# Minibinder variants against Xenopus laevis TSR1

The target is the Bms1-type G domain of the pre-rRNA-processing protein TSR1 homolog from Xenopus laevis.

Target sequence: PPHLVIAISLHARAVKDDLFSLVQNNEGDILHVNDQIKGLLALVCPKVKQRWCFIQANRDDLCSLLDLAKVADTLLFLLDPQEGWDSYGDYCLSCLFAQGLPSYVLAVQGMNYIPIKKRADIKKQLSKVIENRFTDAKLFQLDTEQEAAVLIRQISTQKQR

Starting binder sequence: GLPGETKKERKIRKLKHGVGVAEVQKEVWEIAKEWAREDLEKGEKSKETFEADMAEADAEIKSLRKEIADLRKQIKELENS

The predicted pose of the binder on its target:
Amino acid sequence: PPHLVIAISLHARAVKDDLFSLVQNNEGDILHVNDQIKGLLALVCPKVKQRWCFIQANRDDLCSLLDLAKVADTLLFLLDPQEGWDSYGDYCLSCLFAQGLPSYVLAVQGMNYIPIKKRADIKKQLSKVIENRFTDAKLFQLDTEQEAAVLIRQISTQKQR
Amino acid sequence: GLPGETKKERKIRKLKHGVGVAEVQKEVWEIAKEWAREDLEKGEKSKETFEADMAEADAEIKSLRKEIADLRKQIKELENS
């Protein structure tokens, strides 16, 4: 079956529309959008025979988010470059840790709006914040189609349930 | 619970979340079937592998349909009590 990814915005500024736009613009991929489940994006990468289903969780409905996380193969956490996650996102993380996490990946959106000279310091600060909350987590950038392709390929290496 | 939510209302809400999750799982298997058919048509999957993949997907979809039907029945019973 396809790899089910649940995207979770840990900050109000980590918008879901950017993820789907980057994925849909990826050349060479076959996209399948299903009308019956809003927000479900089916993606095929024919070159490497990789198949995914992405769903953006509604961060305002915590119970629904937690239930979807229980059936996910991978959680994709979306972070803000300057703050990482907001207080509500931190609460969501606490609930997710309590119920148990599947495989997960961290991505930051919006680094392209940060002055180039500040980006290294921001990445360093984000890595420290992430390291304090997550064990051995890797942070991906998700601003370009090429970065989205790298992230999608990394998710394909995650174990399915 | 939600503020002012009765015990009955909370049970209905949890059942509706269960329906939603099961419908996502079912759709993922339906997509798997569609892609298996495309693989067979393109010659990228043997008939034997195709039949095995379809049988697995059909079994999972059947189980999920039963779960959804059972949950919806429970919701209607609570709404009518």

All structures and changes in binding described here are computed predictions, not measurements.

Trial 1. Binder Glu23, which grazes target Ile37, is swapped to Lys. The modelled interface improves over the start, and this design becomes the running best. Lys23 also only grazes Ile37, while binder Glu27 gains packing against target Gln36. The charge reversal may help position Glu27, one helical turn away, but the contacts give no firm explanation.

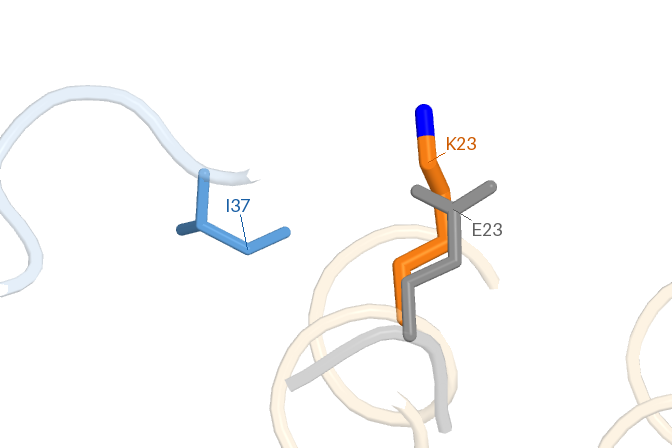
Glu23 to Lys beside target Ile37, with the old side chain gray, the new one orange and target residues blue. Here and below, any dashes link polar atoms that lie close in one sampled model; the text goes by what most predictions agree on, which may be fewer bonds.

Trial 2. Binder Trp29, which rests against target Pro1, goes to Asp. The swap is computed to be strongly unfavorable. Asp29 has no stable target contact, and binder Glu27 loses its hydrogen bond to target Asn34. A short, charged side chain probably cannot replace an aromatic face against the proline ring.

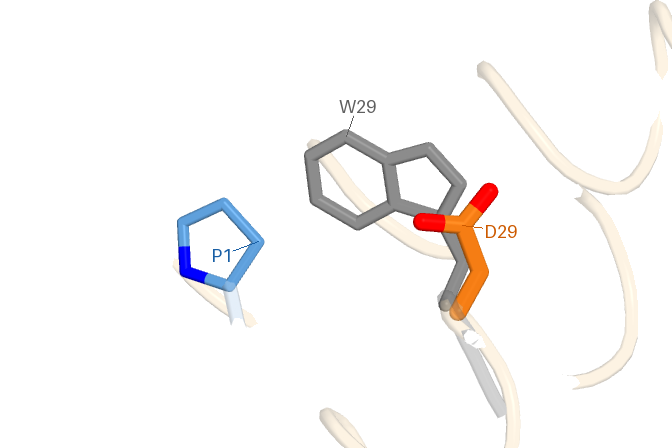
Trp29 to Asp, with target Pro1.

Trial 3. The swap is Arg13 to His, at a binder position with no lasting target contact. The prediction is essentially unchanged, and Arg13 stays. His13 only brushes target Asp61, which suggests that the position is too peripheral to contribute much.

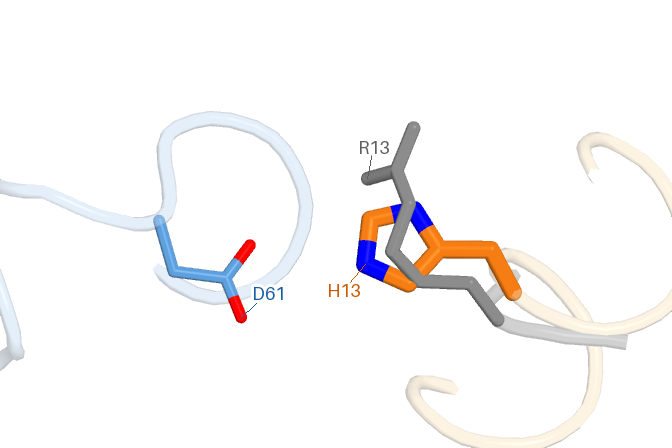
Arg13 to His, with target Asp61.

Trial 4. Binder Glu27 goes to Ala, removing a side chain that hydrogen-bonds to target Asn34 and lies against Asn34, Gln36 and Ile37. The variant is level with the running best in silico and is not kept. Ala27 just reaches target Asn34, Ile37 and Leu40. The hydrogen bond may be worth little because water can satisfy the same groups.

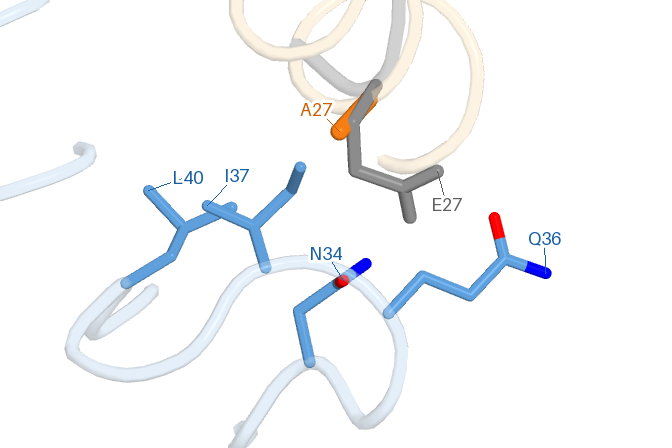
Glu27 to Ala, with target Asn34, Gln36, Ile37 and Leu40.

Trial 5. Binder Ile31, packed against target Ala42, becomes Asn. The modelled interface deteriorates sharply. The binder can no longer be placed reliably, so no new contacts can be read. The likely cause is a polar amide where the target favors a hydrophobic side chain.

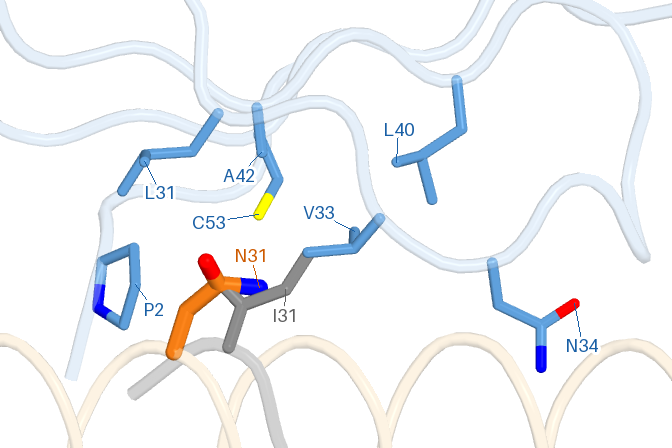
Ile31 to Asn, with target residues including Leu40, Ala42 and Cys53.

Trial 6. Binder Trp35, which spans target Pro2, Ala42, Leu43, Val44 and Arg51, is swapped to Asn. This design underperforms the running best in silico. Asn35 holds only Arg51, through packing and a hydrogen bond, and binder Glu38 forms a salt bridge to the same arginine. These polar gains apparently fail to repay the lost nonpolar coverage.

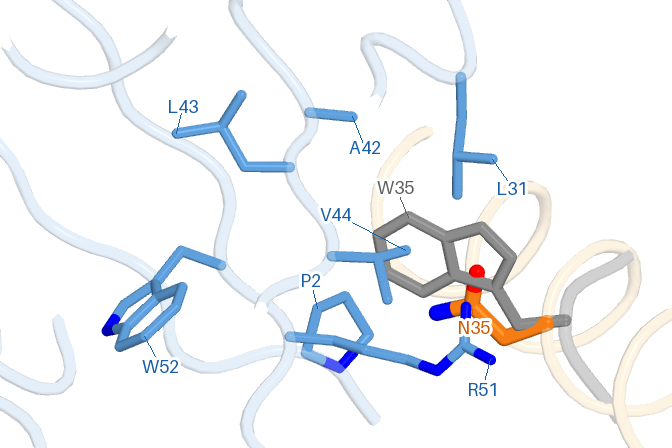
Trp35 to Asn, with target residues including Pro2, Ala42, Leu43, Val44 and Arg51.

Trial 7. Binder Trp35 goes to Glu, on the same target patch of Pro2, Ala42, Leu43, Val44 and Arg51. The computed effect is highly unfavorable. Glu35 touches Pro2 and Arg51 but makes no salt bridge. Placing a carboxylate on this mostly nonpolar surface probably adds a desolvation cost to the loss of the rings.

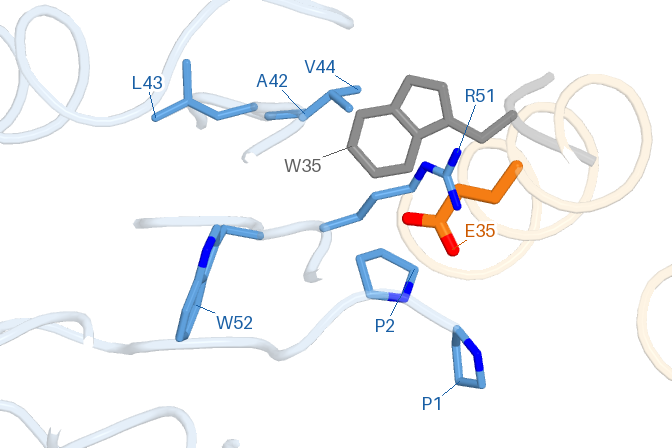
Trp35 to Glu, with target residues including Pro2, Val44 and Arg51.

Trial 8. Two binder swaps come together, His17 to Arg and Ala36 to Tyr. His17 hydrogen-bonds to target Asp61 and sits against Cys63 and Ser64, while Ala36 has no consistent contact. The pair outperforms the running best in silico, and both are carried forward. Arg17 keeps the packing and trades the hydrogen bond for a salt bridge to target Asp67, and Tyr36 skims target Pro1. The salt bridge is a plausible contributor, but this trial cannot separate the swaps.

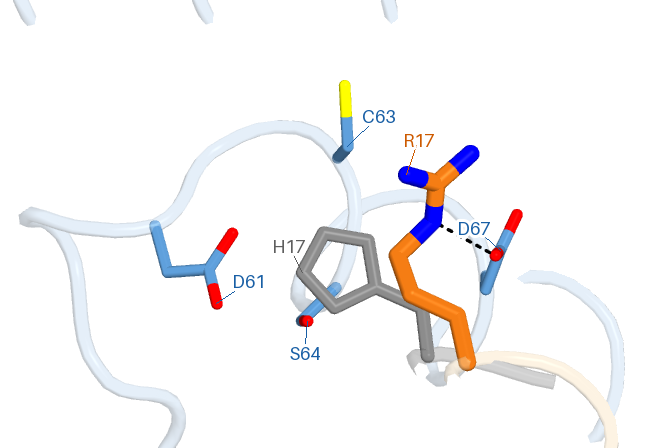
His17 to Arg, with target Asp61, Cys63, Ser64 and Asp67.

Trial 9. The binder takes Ala22 to Leu and Glu27 to Ala. Ala22 has no regular target partner, whereas Glu27 engages target Asn34 and Ile37. The combination is computed to be neutral, and neither swap is retained. Leu22 finds no partner either, and Ala27 lightly touches target Ile37 and Leu40. The hydrogen bond to Asn34 again seems dispensable.

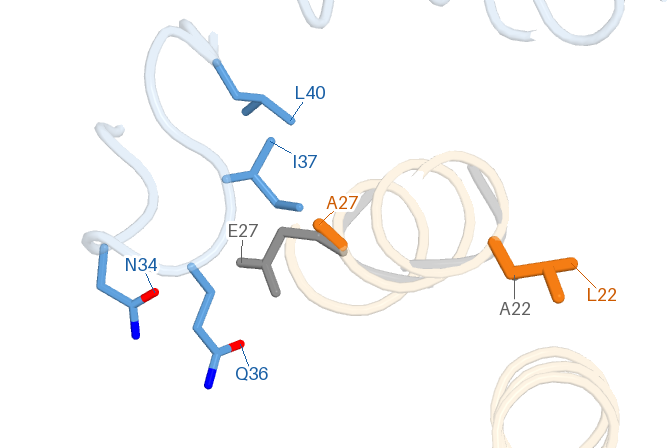
Glu27 to Ala and Ala22 to Leu, with target Asn34, Gln36, Ile37 and Leu40.

Trial 10. Binder Glu34, in marginal contact with target His32, becomes Gly. The modelled interface improves slightly, and the swap joins the running best. Gly34 makes no sustained contact, and binder Trp35 loses its packing against target Leu43. The contacts do not explain this small gain, and glycine usually costs helix stability.

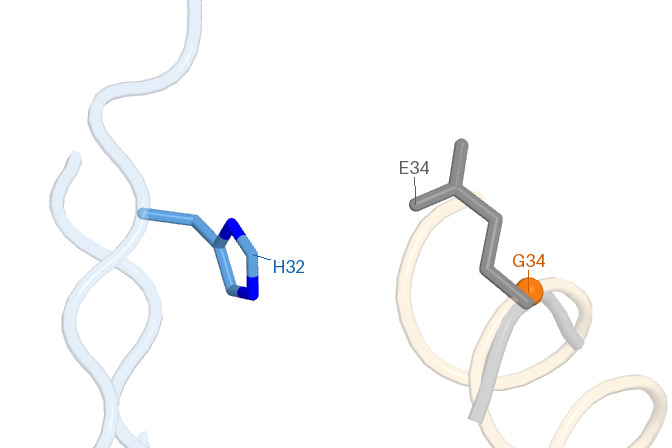
Glu34 to Gly, with target His32.

Trial 11. Val28 to Glu is paired with Ile31 to Val. Binder Val28 sits against target Pro2 and Cys53, and binder Ile31 against target Ala42 and Cys53. In silico, the pair underperforms by a wide margin. Glu28 keeps Pro2 but lies near the like charge of target Asp73, while Val31 exchanges the old partners for target His32. Charge repulsion and lost hydrophobic packing may both contribute, in unknown shares.

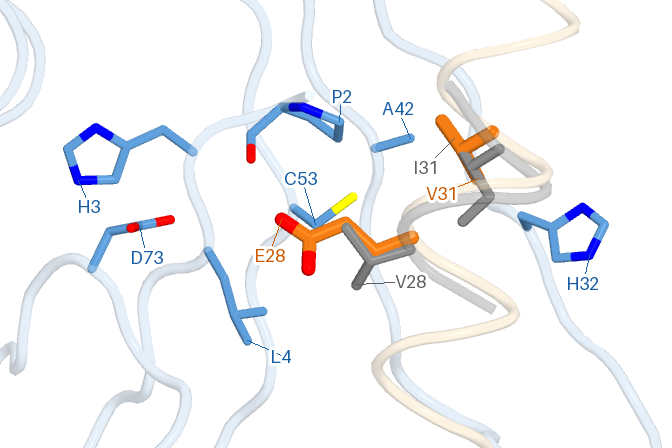
Val28 to Glu and Ile31 to Val, with target residues including Pro2, His32, Ala42, Cys53 and Asp73.

Trial 12. The binder swaps are Trp29 to Ile and Trp35 to Asp. Trp29 covers target Pro1, and Trp35 covers target Pro2, Ala42, Val44 and Arg51. The modelled interface deteriorates severely. No trustworthy bound arrangement emerges. Removing both aromatic side chains probably strips away too much packing, though neither swap is tested alone.

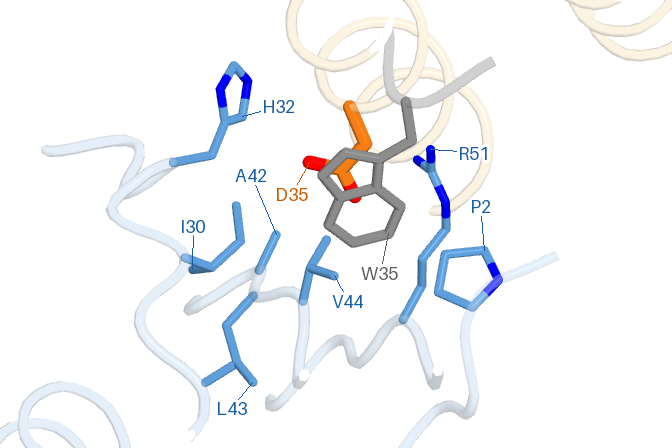
Trp35 to Asp, with target residues including Pro2, Ala42, Val44 and Arg51.

Trial 13. Glu27 to Ala is applied alone to the running best, where the binder glutamate hydrogen-bonds to target Asn34 and also contacts Gln36 and Ile37. Predicted binding holds about steady, and Glu27 remains. Ala27 has only glancing contact with target Ile37 and Leu40, further suggesting that the glutamate's contacts bring little net benefit.

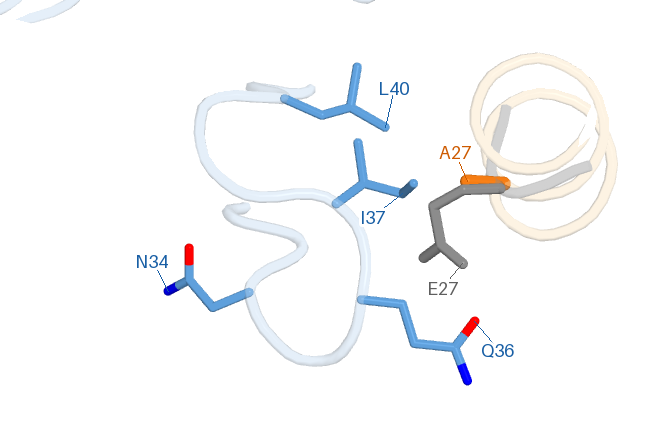
Glu27 to Ala, with target Asn34, Gln36, Ile37 and Leu40.

Trial 14. Binder Arg17, salt-bridged to target Asp67 and lying along Cys63 and Ser64, goes to Tyr. The swap is computed to be unfavorable. Tyr17 preserves the packing and hydrogen-bonds to target Asp61, much as histidine does, but the salt bridge is gone. Pairing with Asp67 thus appears more valuable than bonding to Asp61.

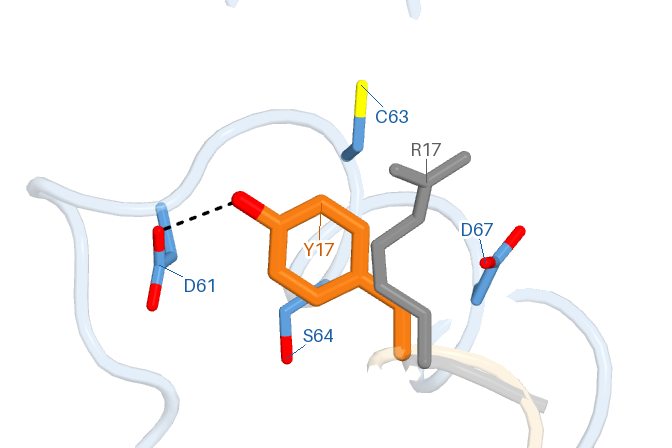
Arg17 to Tyr, with target Asp61, Cys63, Ser64 and Asp67.

Trial 15. Binder Trp29, set against target Pro1, becomes Tyr. The variant roughly matches the running best in silico and is not adopted. Tyr29 maintains the Pro1 contact that aspartate loses, so a smaller aromatic ring seems sufficient.

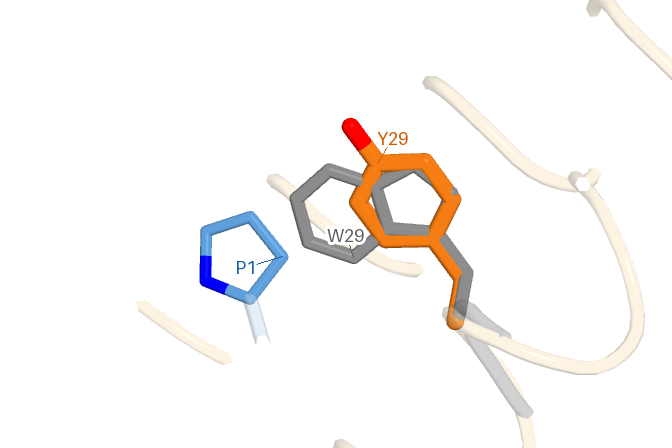
Trp29 to Tyr, with target Pro1.

Trial 16. Binder Trp35, in contact with target Pro2, Ala42, Val44 and Arg51, is swapped to Phe. The modelled interface is about as good as before, and Trp35 stays. Phe35 gives up Ala42 but retains Pro2, Val44 and Arg51. Taken with the Asn and Glu variants, this points to a need for a large nonpolar side chain rather than for tryptophan specifically.

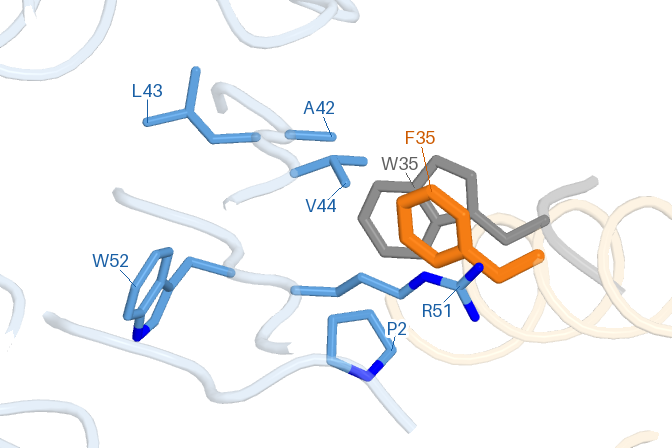
Trp35 to Phe, with target residues including Pro2, Ala42, Val44 and Arg51.

The best design overall carries Glu23 to Lys, His17 to Arg, Ala36 to Tyr and Glu34 to Gly. It far outperforms the start in silico, and its interface is predicted with confidence.

Final binder sequence: GLPGETKKERKIRKLKRGVGVAKVQKEVWEIAKGWYREDLEKGEKSKETFEADMAEADAEIKSLRKEIADLRKQIKELENS

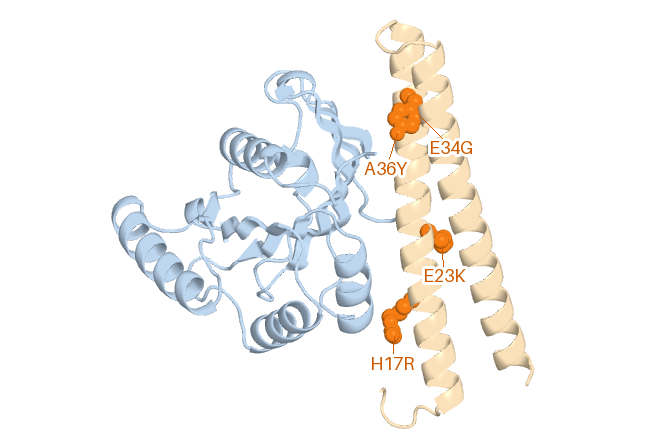
The final complex, with the target pale blue, the binder pale orange and side chains that differ from the start as orange spheres.

The predictions favor a binder whose first helix presents a hydrophobic face with charged residues at its ends. An aromatic ring suits binder position 35 (Trp or Phe), against target Pro2, Val44 and Arg51, and position 29 (Trp or Tyr), against target Pro1. Binder Ile31 suits target Ala42 and Cys53, and a nonpolar residue is probably preferred at position 28, although that is tested only in a pair. Arg is favored at position 17, opposite target Asp67, and Lys over Glu at position 23, for less clear reasons. Binder Val21, Val24, Gln25, Ala32 and Asp39 also contact the target but are untested, while position 27 accepts Glu or Ala. The predictions disfavor Asp at 29, Asn at 31, Asn or Glu at 35, Tyr in place of Arg17, and probably an acid at 28, near target Asp73.